Student: The target is a DUF192 domain-containing protein from Flavobacteriaceae: MKTQHLIKFSLIGLLGILIISCKEEAKQQRIETPEVSFTKEGELHFTKATGDTIATIEIEFAKTDYEQQTGLMYRKSMKANRGMLFVYTNEQPRPYFYMKDTYINLDLIYINAKGELVDFNENAQAFDETTLSSNKPAQYVLEVNAGMVKKWGLNLGDKASFTEL

The starting design is a 75-residue minibinder: SLNELIELLMLPVLEELVEILEEQKENGASADAFKATYNQYLALRKALEARVEANKSKYAGDVEEAKERISKIMI

Where do they meet?

Tutor: The binder's second helix lies along target loops around Pro95 to Tyr98 and Glu129 to Asn135. Its first helix reaches target Tyr96, and its tail meets target Gln69. All structures and binding outcomes here are computed predictions, not measurements.

Student: Weaker or stronger: the binder with Gly28 to Glu, Phe34 to Met and Arg45 to Lys? Gly28 grazes the target, Phe34 rests on target Pro95 and Tyr96, and Arg45 pairs with target Glu129.

Tutor: Far weaker, by prediction, with no reliable placement. Losing aromatic packing may hurt, but no replacement is isolated. The starting design remains the baseline.

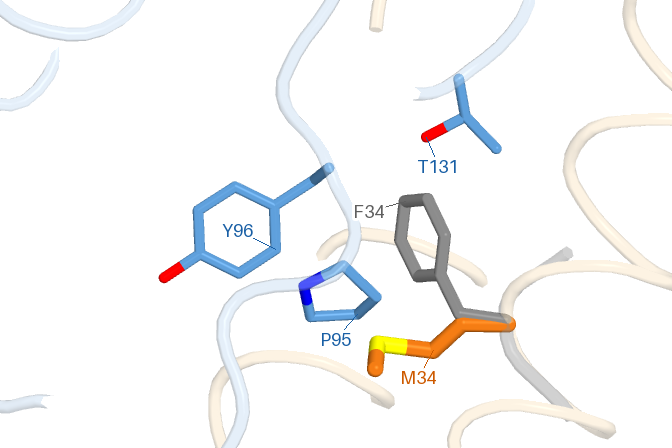
Phe34 to Met near target Pro95, Tyr96 and Thr131, with the old side chain gray, the new orange and target residues blue. Throughout, dashed lines are the polar contacts of just the one model drawn; only those that persist from model to model count as bonds in the text.

Student: Do Glu16 to Lys and Lys25 to Asp weaken the interaction? Glu16 has no steady contact; Lys25 lies against target Tyr96, its backbone hydrogen-bonding to target Gln92.

Tutor: Yes, predicted binding falls sharply, and the pose is uncertain. Short, negative aspartate probably suits an aromatic ring less than lysine does.

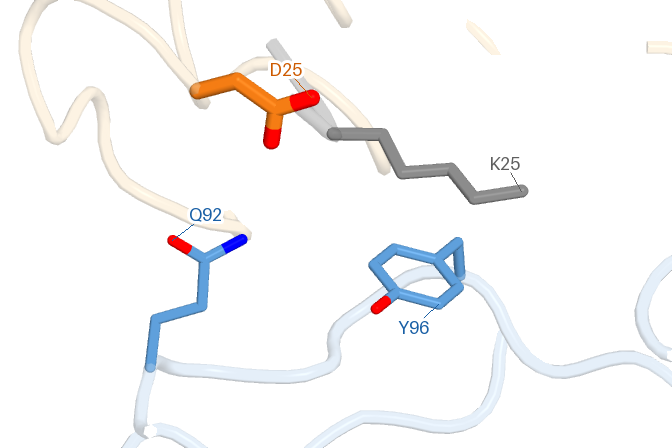
Lys25 to Asp, with target Gln92 and Tyr96.

Student: Do Lys25 to Gly and Leu42 to Val make binding less effective? The old residues touch target Tyr96 and Glu129, respectively.

Tutor: Yes, far less effective in the model, with no clear pose. Both replacements shorten side chains and could destabilize their helices.

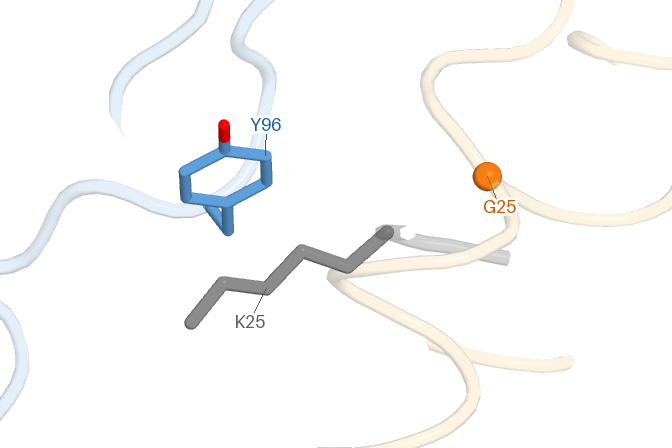
Lys25 to Gly, with target Tyr96.

Student: Do Lys46 to Asn, Glu68 to His and Arg69 to Gln make the binder stickier? Lys46 salt-bridges target Glu129, Glu68 brushes target Ile31, and Arg69 lacks steady contact.

Tutor: No, it is predicted to be much less sticky, its placement unresolved. Removing the salt bridge may contribute.

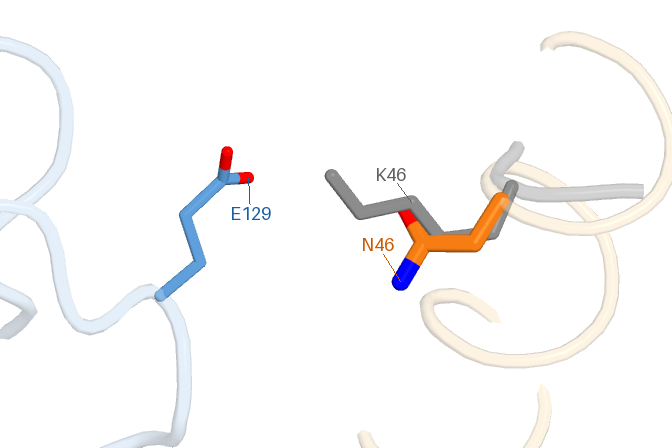
Lys46 to Asn, with target Glu129.

Student: Weaker or stronger: Lys35 to Leu, Tyr38 to Arg and Arg45 to Lys? Lys35 touches target Thr131. Tyr38 contacts target Tyr98, Thr130 and Thr131 and hydrogen-bonds to the backbone of Glu129, Arg45's partner.

Tutor: Far weaker, as computed, without a dependable pose. Losing the well-connected tyrosine is one plausible cause.

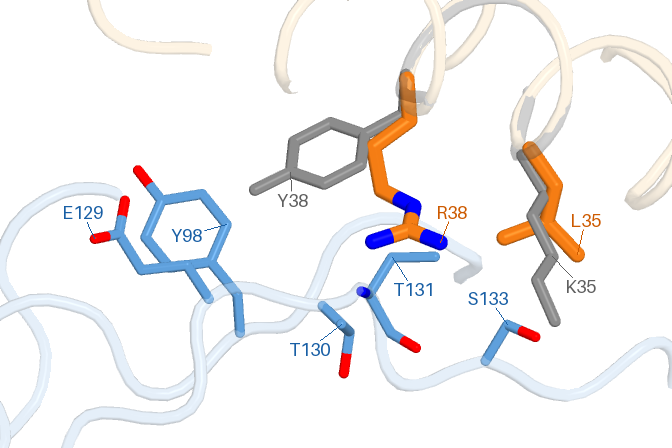
Tyr38 to Arg and Lys35 to Leu, with target Tyr98 and Glu129 through Thr131.

Student: Do Gly28 to Leu and Lys35 to Ser weaken the interaction? Gly28 skims target Gln92 and Pro93; Lys35 meets target Thr131.

Tutor: Yes, the modelled interaction weakens, and placement is unclear. The binder's loop may need glycine's flexibility, or serine may lack reach.

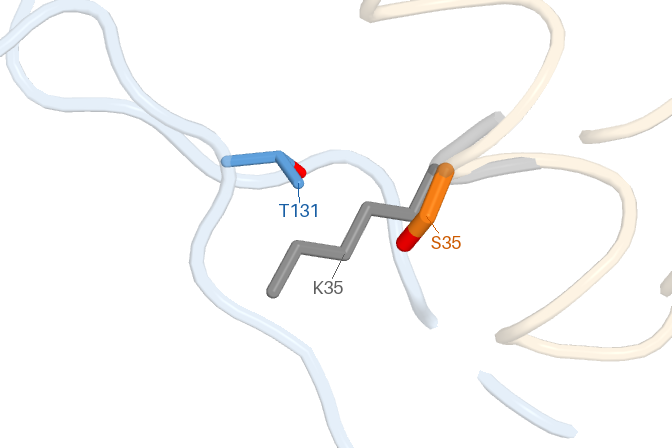
Lys35 to Ser, with target Thr131.

Student: Is the binder less effective with Leu11 to Met and Tyr38 to Trp? Only Tyr38 steadily engages the target, at Tyr98 and Glu129 through Thr131.

Tutor: Yes, it is expected to bind less effectively, with no trustworthy pose. Tryptophan's bulk or lack of a hydroxyl could be responsible.

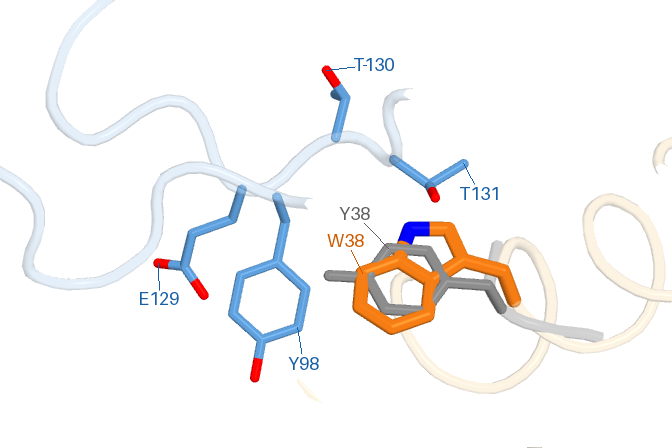
Tyr38 to Trp, with target Tyr98 and Glu129 through Thr131.

Student: Do Glu19 to Asp and Lys25 to Tyr make it stickier? Glu19 has no regular partner; Lys25 contacts target Gln92 and Tyr96.

Tutor: No, far less sticky by prediction, and the pose is unresolved. A rigid ring may substitute poorly for flexible, positive lysine.

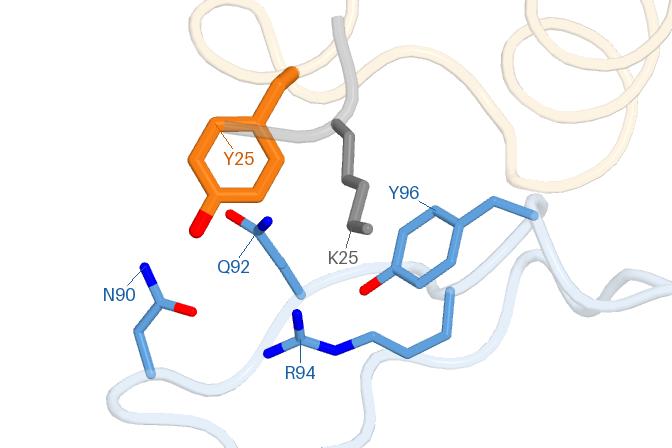
Lys25 to Tyr, with target Gln92, Arg94 and Tyr96.

Student: Weaker or stronger: Ala31 to Val and Met74 to Trp? Ala31's backbone hydrogen-bonds to target Asn135; Met74 touches target Gln69 and Lys100.

Tutor: Neither, as predicted, so the baseline stays. In a shifted pose, Val31 meets target Pro93 and Pro95, and Trp74 adds target Met73 and Tyr98. Lost hydrogen bonds to target Asn135 and Gln92 may offset that packing.

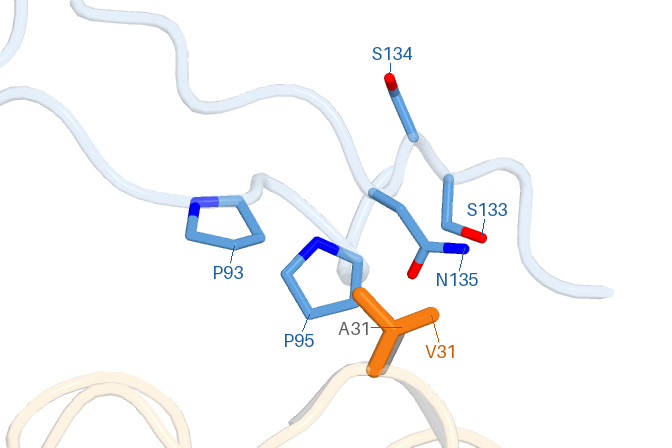
Ala31 to Val, with target Pro93, Pro95 and Asn135.

Student: Do Ile73 to Leu and Ile75 to His weaken the interaction? Ile73 lacks steady contact; Ile75 leans on target Tyr98, its backbone hydrogen-bonding to target Gln69 and Tyr98.

Tutor: Yes, computed binding weakens, leaving no convincing pose. The more polar histidine may pack less well here.

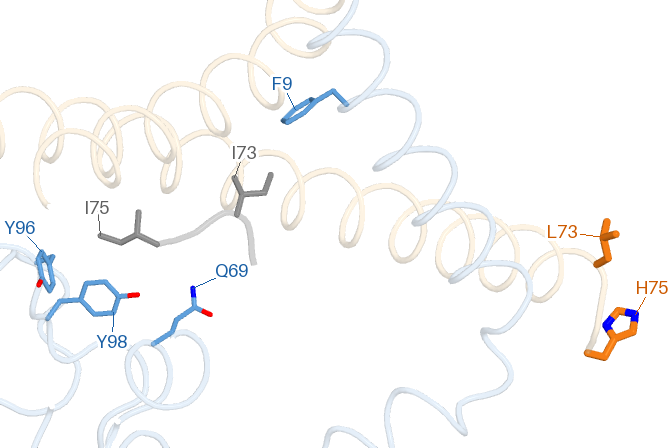
Ile75 to His and Ile73 to Leu, with target Gln69, Tyr96 and Tyr98.

Student: Do Lys56 to Gly, Lys72 to Met and Ile75 to Arg make binding less effective? Only Ile75 has steady contacts, with target Gln69 and Tyr98.

Tutor: No, far more effective in the prediction, and this becomes the baseline. In a different pose, Arg75 salt-bridges target Glu143, packs against target Gln68, Gly71, Phe86 and Phe97, and pairs backbones with target Tyr96 and Tyr98. Met72 engages target Gln69. Arginine's reach and charge probably help, though the replacements share the credit.

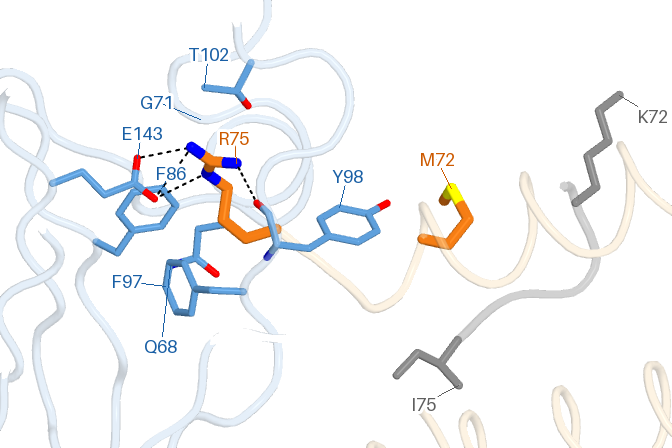
Ile75 to Arg and Lys72 to Met, with target Phe86, Phe97, Tyr98 and Glu143.

Student: Do Glu53 to Ala and Ile73 to Val make this baseline stickier? Glu53 has no lasting contact; Ile73 grazes target Tyr96.

Tutor: Yes, it is modelled as stickier, and both carry forward. Neither gains contacts, so the effect may be indirect. The pose shifts: Ser71 takes over from Met72 in hydrogen-bonding to target Gln69, Met74 reaches target Phe97, and Arg75 pairs with target Asp65.

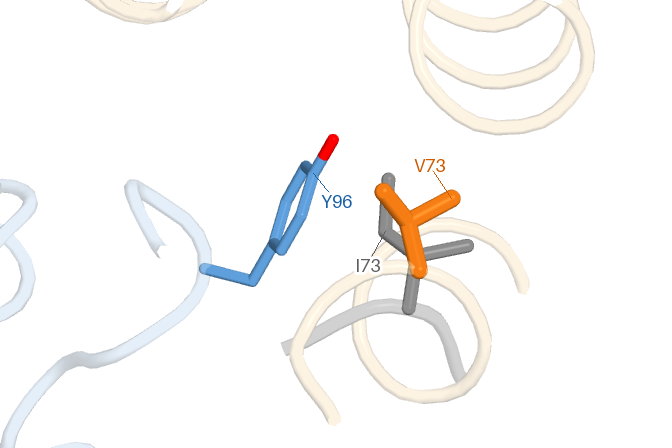
Ile73 to Val, with target Tyr96.

Student: Weaker or stronger: Val13 to Ile and Met74 to Leu? Val13 brushes target Leu11; Met74 lies across target Tyr96, Phe97 and Tyr98.

Tutor: Far weaker, by prediction. Leu74 misses Phe97, Ser71 loses target Gln69, and Arg75 moves from target Asp65 to Phe97. Branched leucine may fit this aromatic stretch less well.

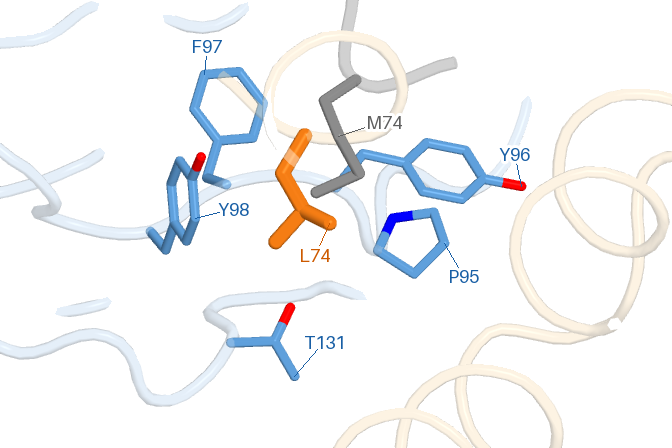
Met74 to Leu, with target Tyr96, Phe97 and Tyr98.

Student: Do Lys25 to Glu and Glu49 to Ile weaken the interaction? Lys25 rests on target Tyr96; Glu49 has no steady partner.

Tutor: Yes, greatly in the model, with no reliable pose. Another loss involving Lys25 suggests its length and positive charge matter.

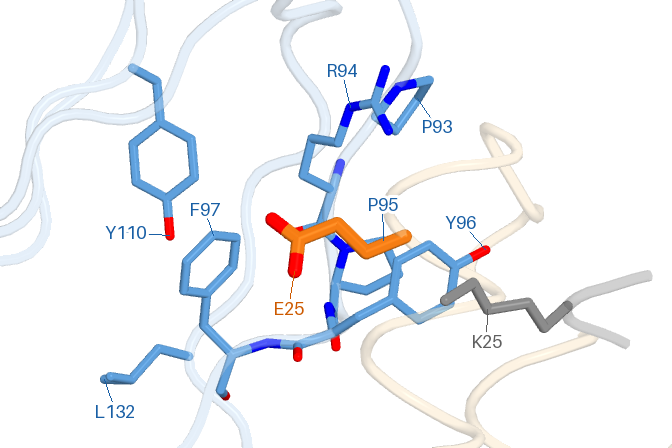
Lys25 to Glu, with target Pro93 through Phe97.

Student: Is binding less effective with Gln40 to Ala, Ser71 to Gly and Met72 to Lys? Gln40 lacks steady contact; Ser71 hydrogen-bonds to target Gln69, which Met72 skims.

Tutor: No, about equally effective as computed; the baseline stays. Lys72 engages target Gln69, and Arg75 gains target Phe86 and Tyr88. These may compensate as Met74 loses target Phe97 and Arg75 loses target Asp65.

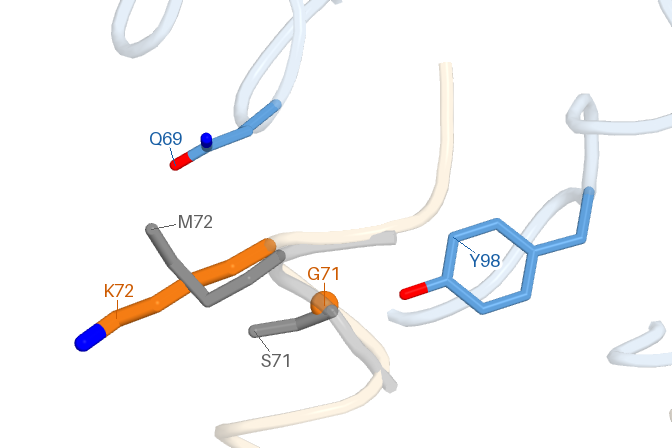
Ser71 to Gly and Met72 to Lys, with target Gln69 and Tyr98.

Student: Do Gln40 to Lys and Arg75 to Leu make it stickier? Gln40 holds no contact; Arg75 touches target Gln68 and Gln69 and salt-bridges target Asp65.

Tutor: No, it is predicted to be less sticky. Leu75 still touches Asp65 and Gln69 but cannot pair charges, a likely cost.

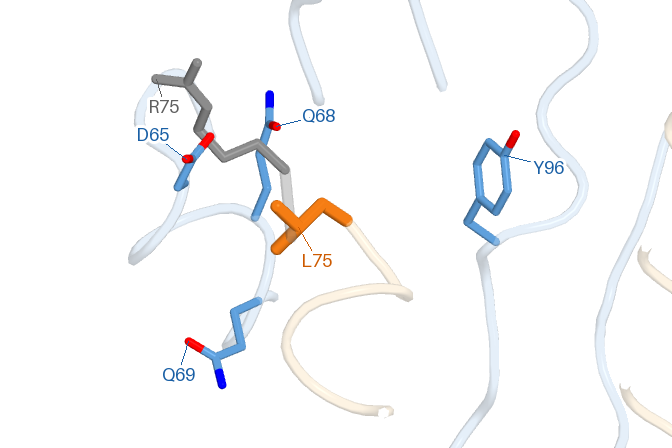
Arg75 to Leu, with target Asp65, Gln68 and Gln69.

Student: Weaker or stronger: Leu9 to Ala and Glu23 to Leu? Both sit in the binder's first helix without steady target contact.

Tutor: Neither, in the model, so they are not kept. The pose shifts, but both remain unengaged, which probably explains the tolerance.

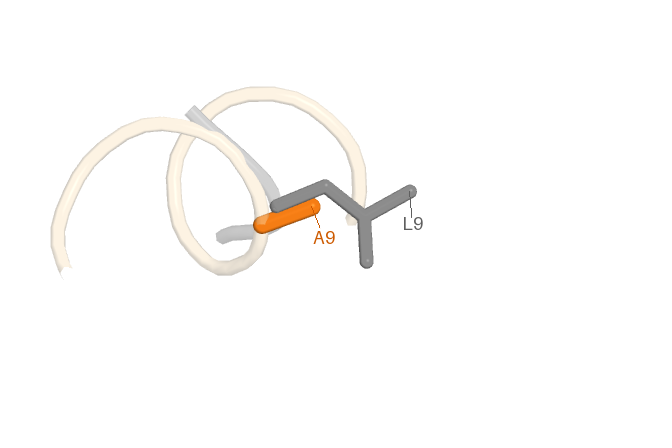
Leu9 to Ala, with no target residue close enough to draw.

Student: Do Lys25 to Tyr, Gln40 to Ala and Arg75 to Ile weaken the interaction? Lys25 meets target Tyr96, Gln40 nothing steadily, and Arg75 target Asp65, Gln68 and Gln69.

Tutor: Yes, predicted binding drops steeply. Tyr25 keeps Tyr96, and Ile75 nestles among target Phe86, Tyr88, Tyr96 and Phe97, so packing alone doesn't explain it. Losing both positive charges might.

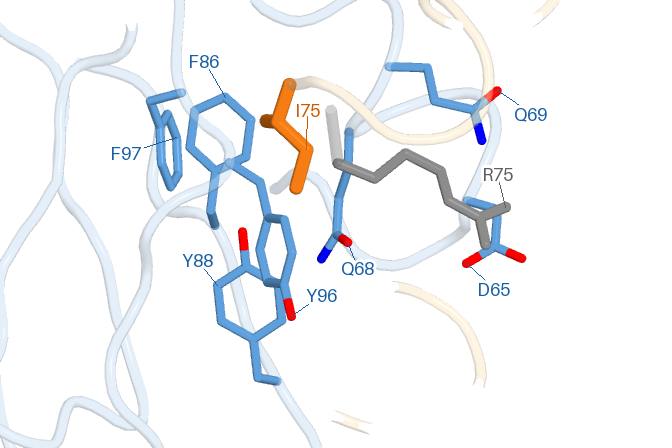
Arg75 to Ile, with target Asp65, Phe86, Tyr88, Tyr96 and Phe97.

Student: Which design is best overall?

Tutor: The one carrying Glu53 to Ala, Lys56 to Gly, Lys72 to Met, Ile73 to Val and Ile75 to Arg. Its interface is confidently modelled, and its predicted binding is far better than the start's: SLNELIELLMLPVLEELVEILEEQKENGASADAFKATYNQYLALRKALEARVAANGSKYAGDVEEAKERISMVMR

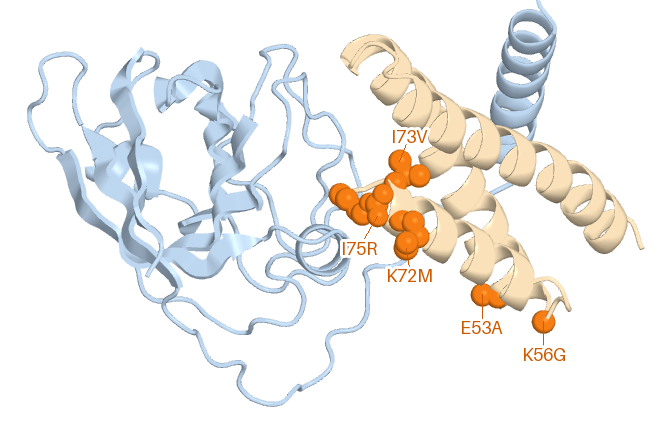
The final complex, target pale blue and binder pale orange, with side chains that differ from the start as orange spheres.

Student: What does this target want from a binder?

Tutor: The predictions favor a long, positive arginine at binder position 75, within reach of target Asp65 or Glu143, and methionine at 74 across target Tyr96 through Tyr98. A hydrogen bond to target Gln69 can apparently come from position 71 or 72.

They also favor keeping the helical face: Lys25 on target Tyr96, aromatic Phe34 on target Pro95 and Tyr96, and Lys35, Tyr38, Leu42 and Arg45 along target Glu129 through Thr131, supplying packing, a hydrogen bond and a complementary charge.

They disfavor acids, glycine or tyrosine at 25, arginine or tryptophan at 38, leucine at 74, and giving up arginine at 75. Since every round combines replacements, each preference remains an inference.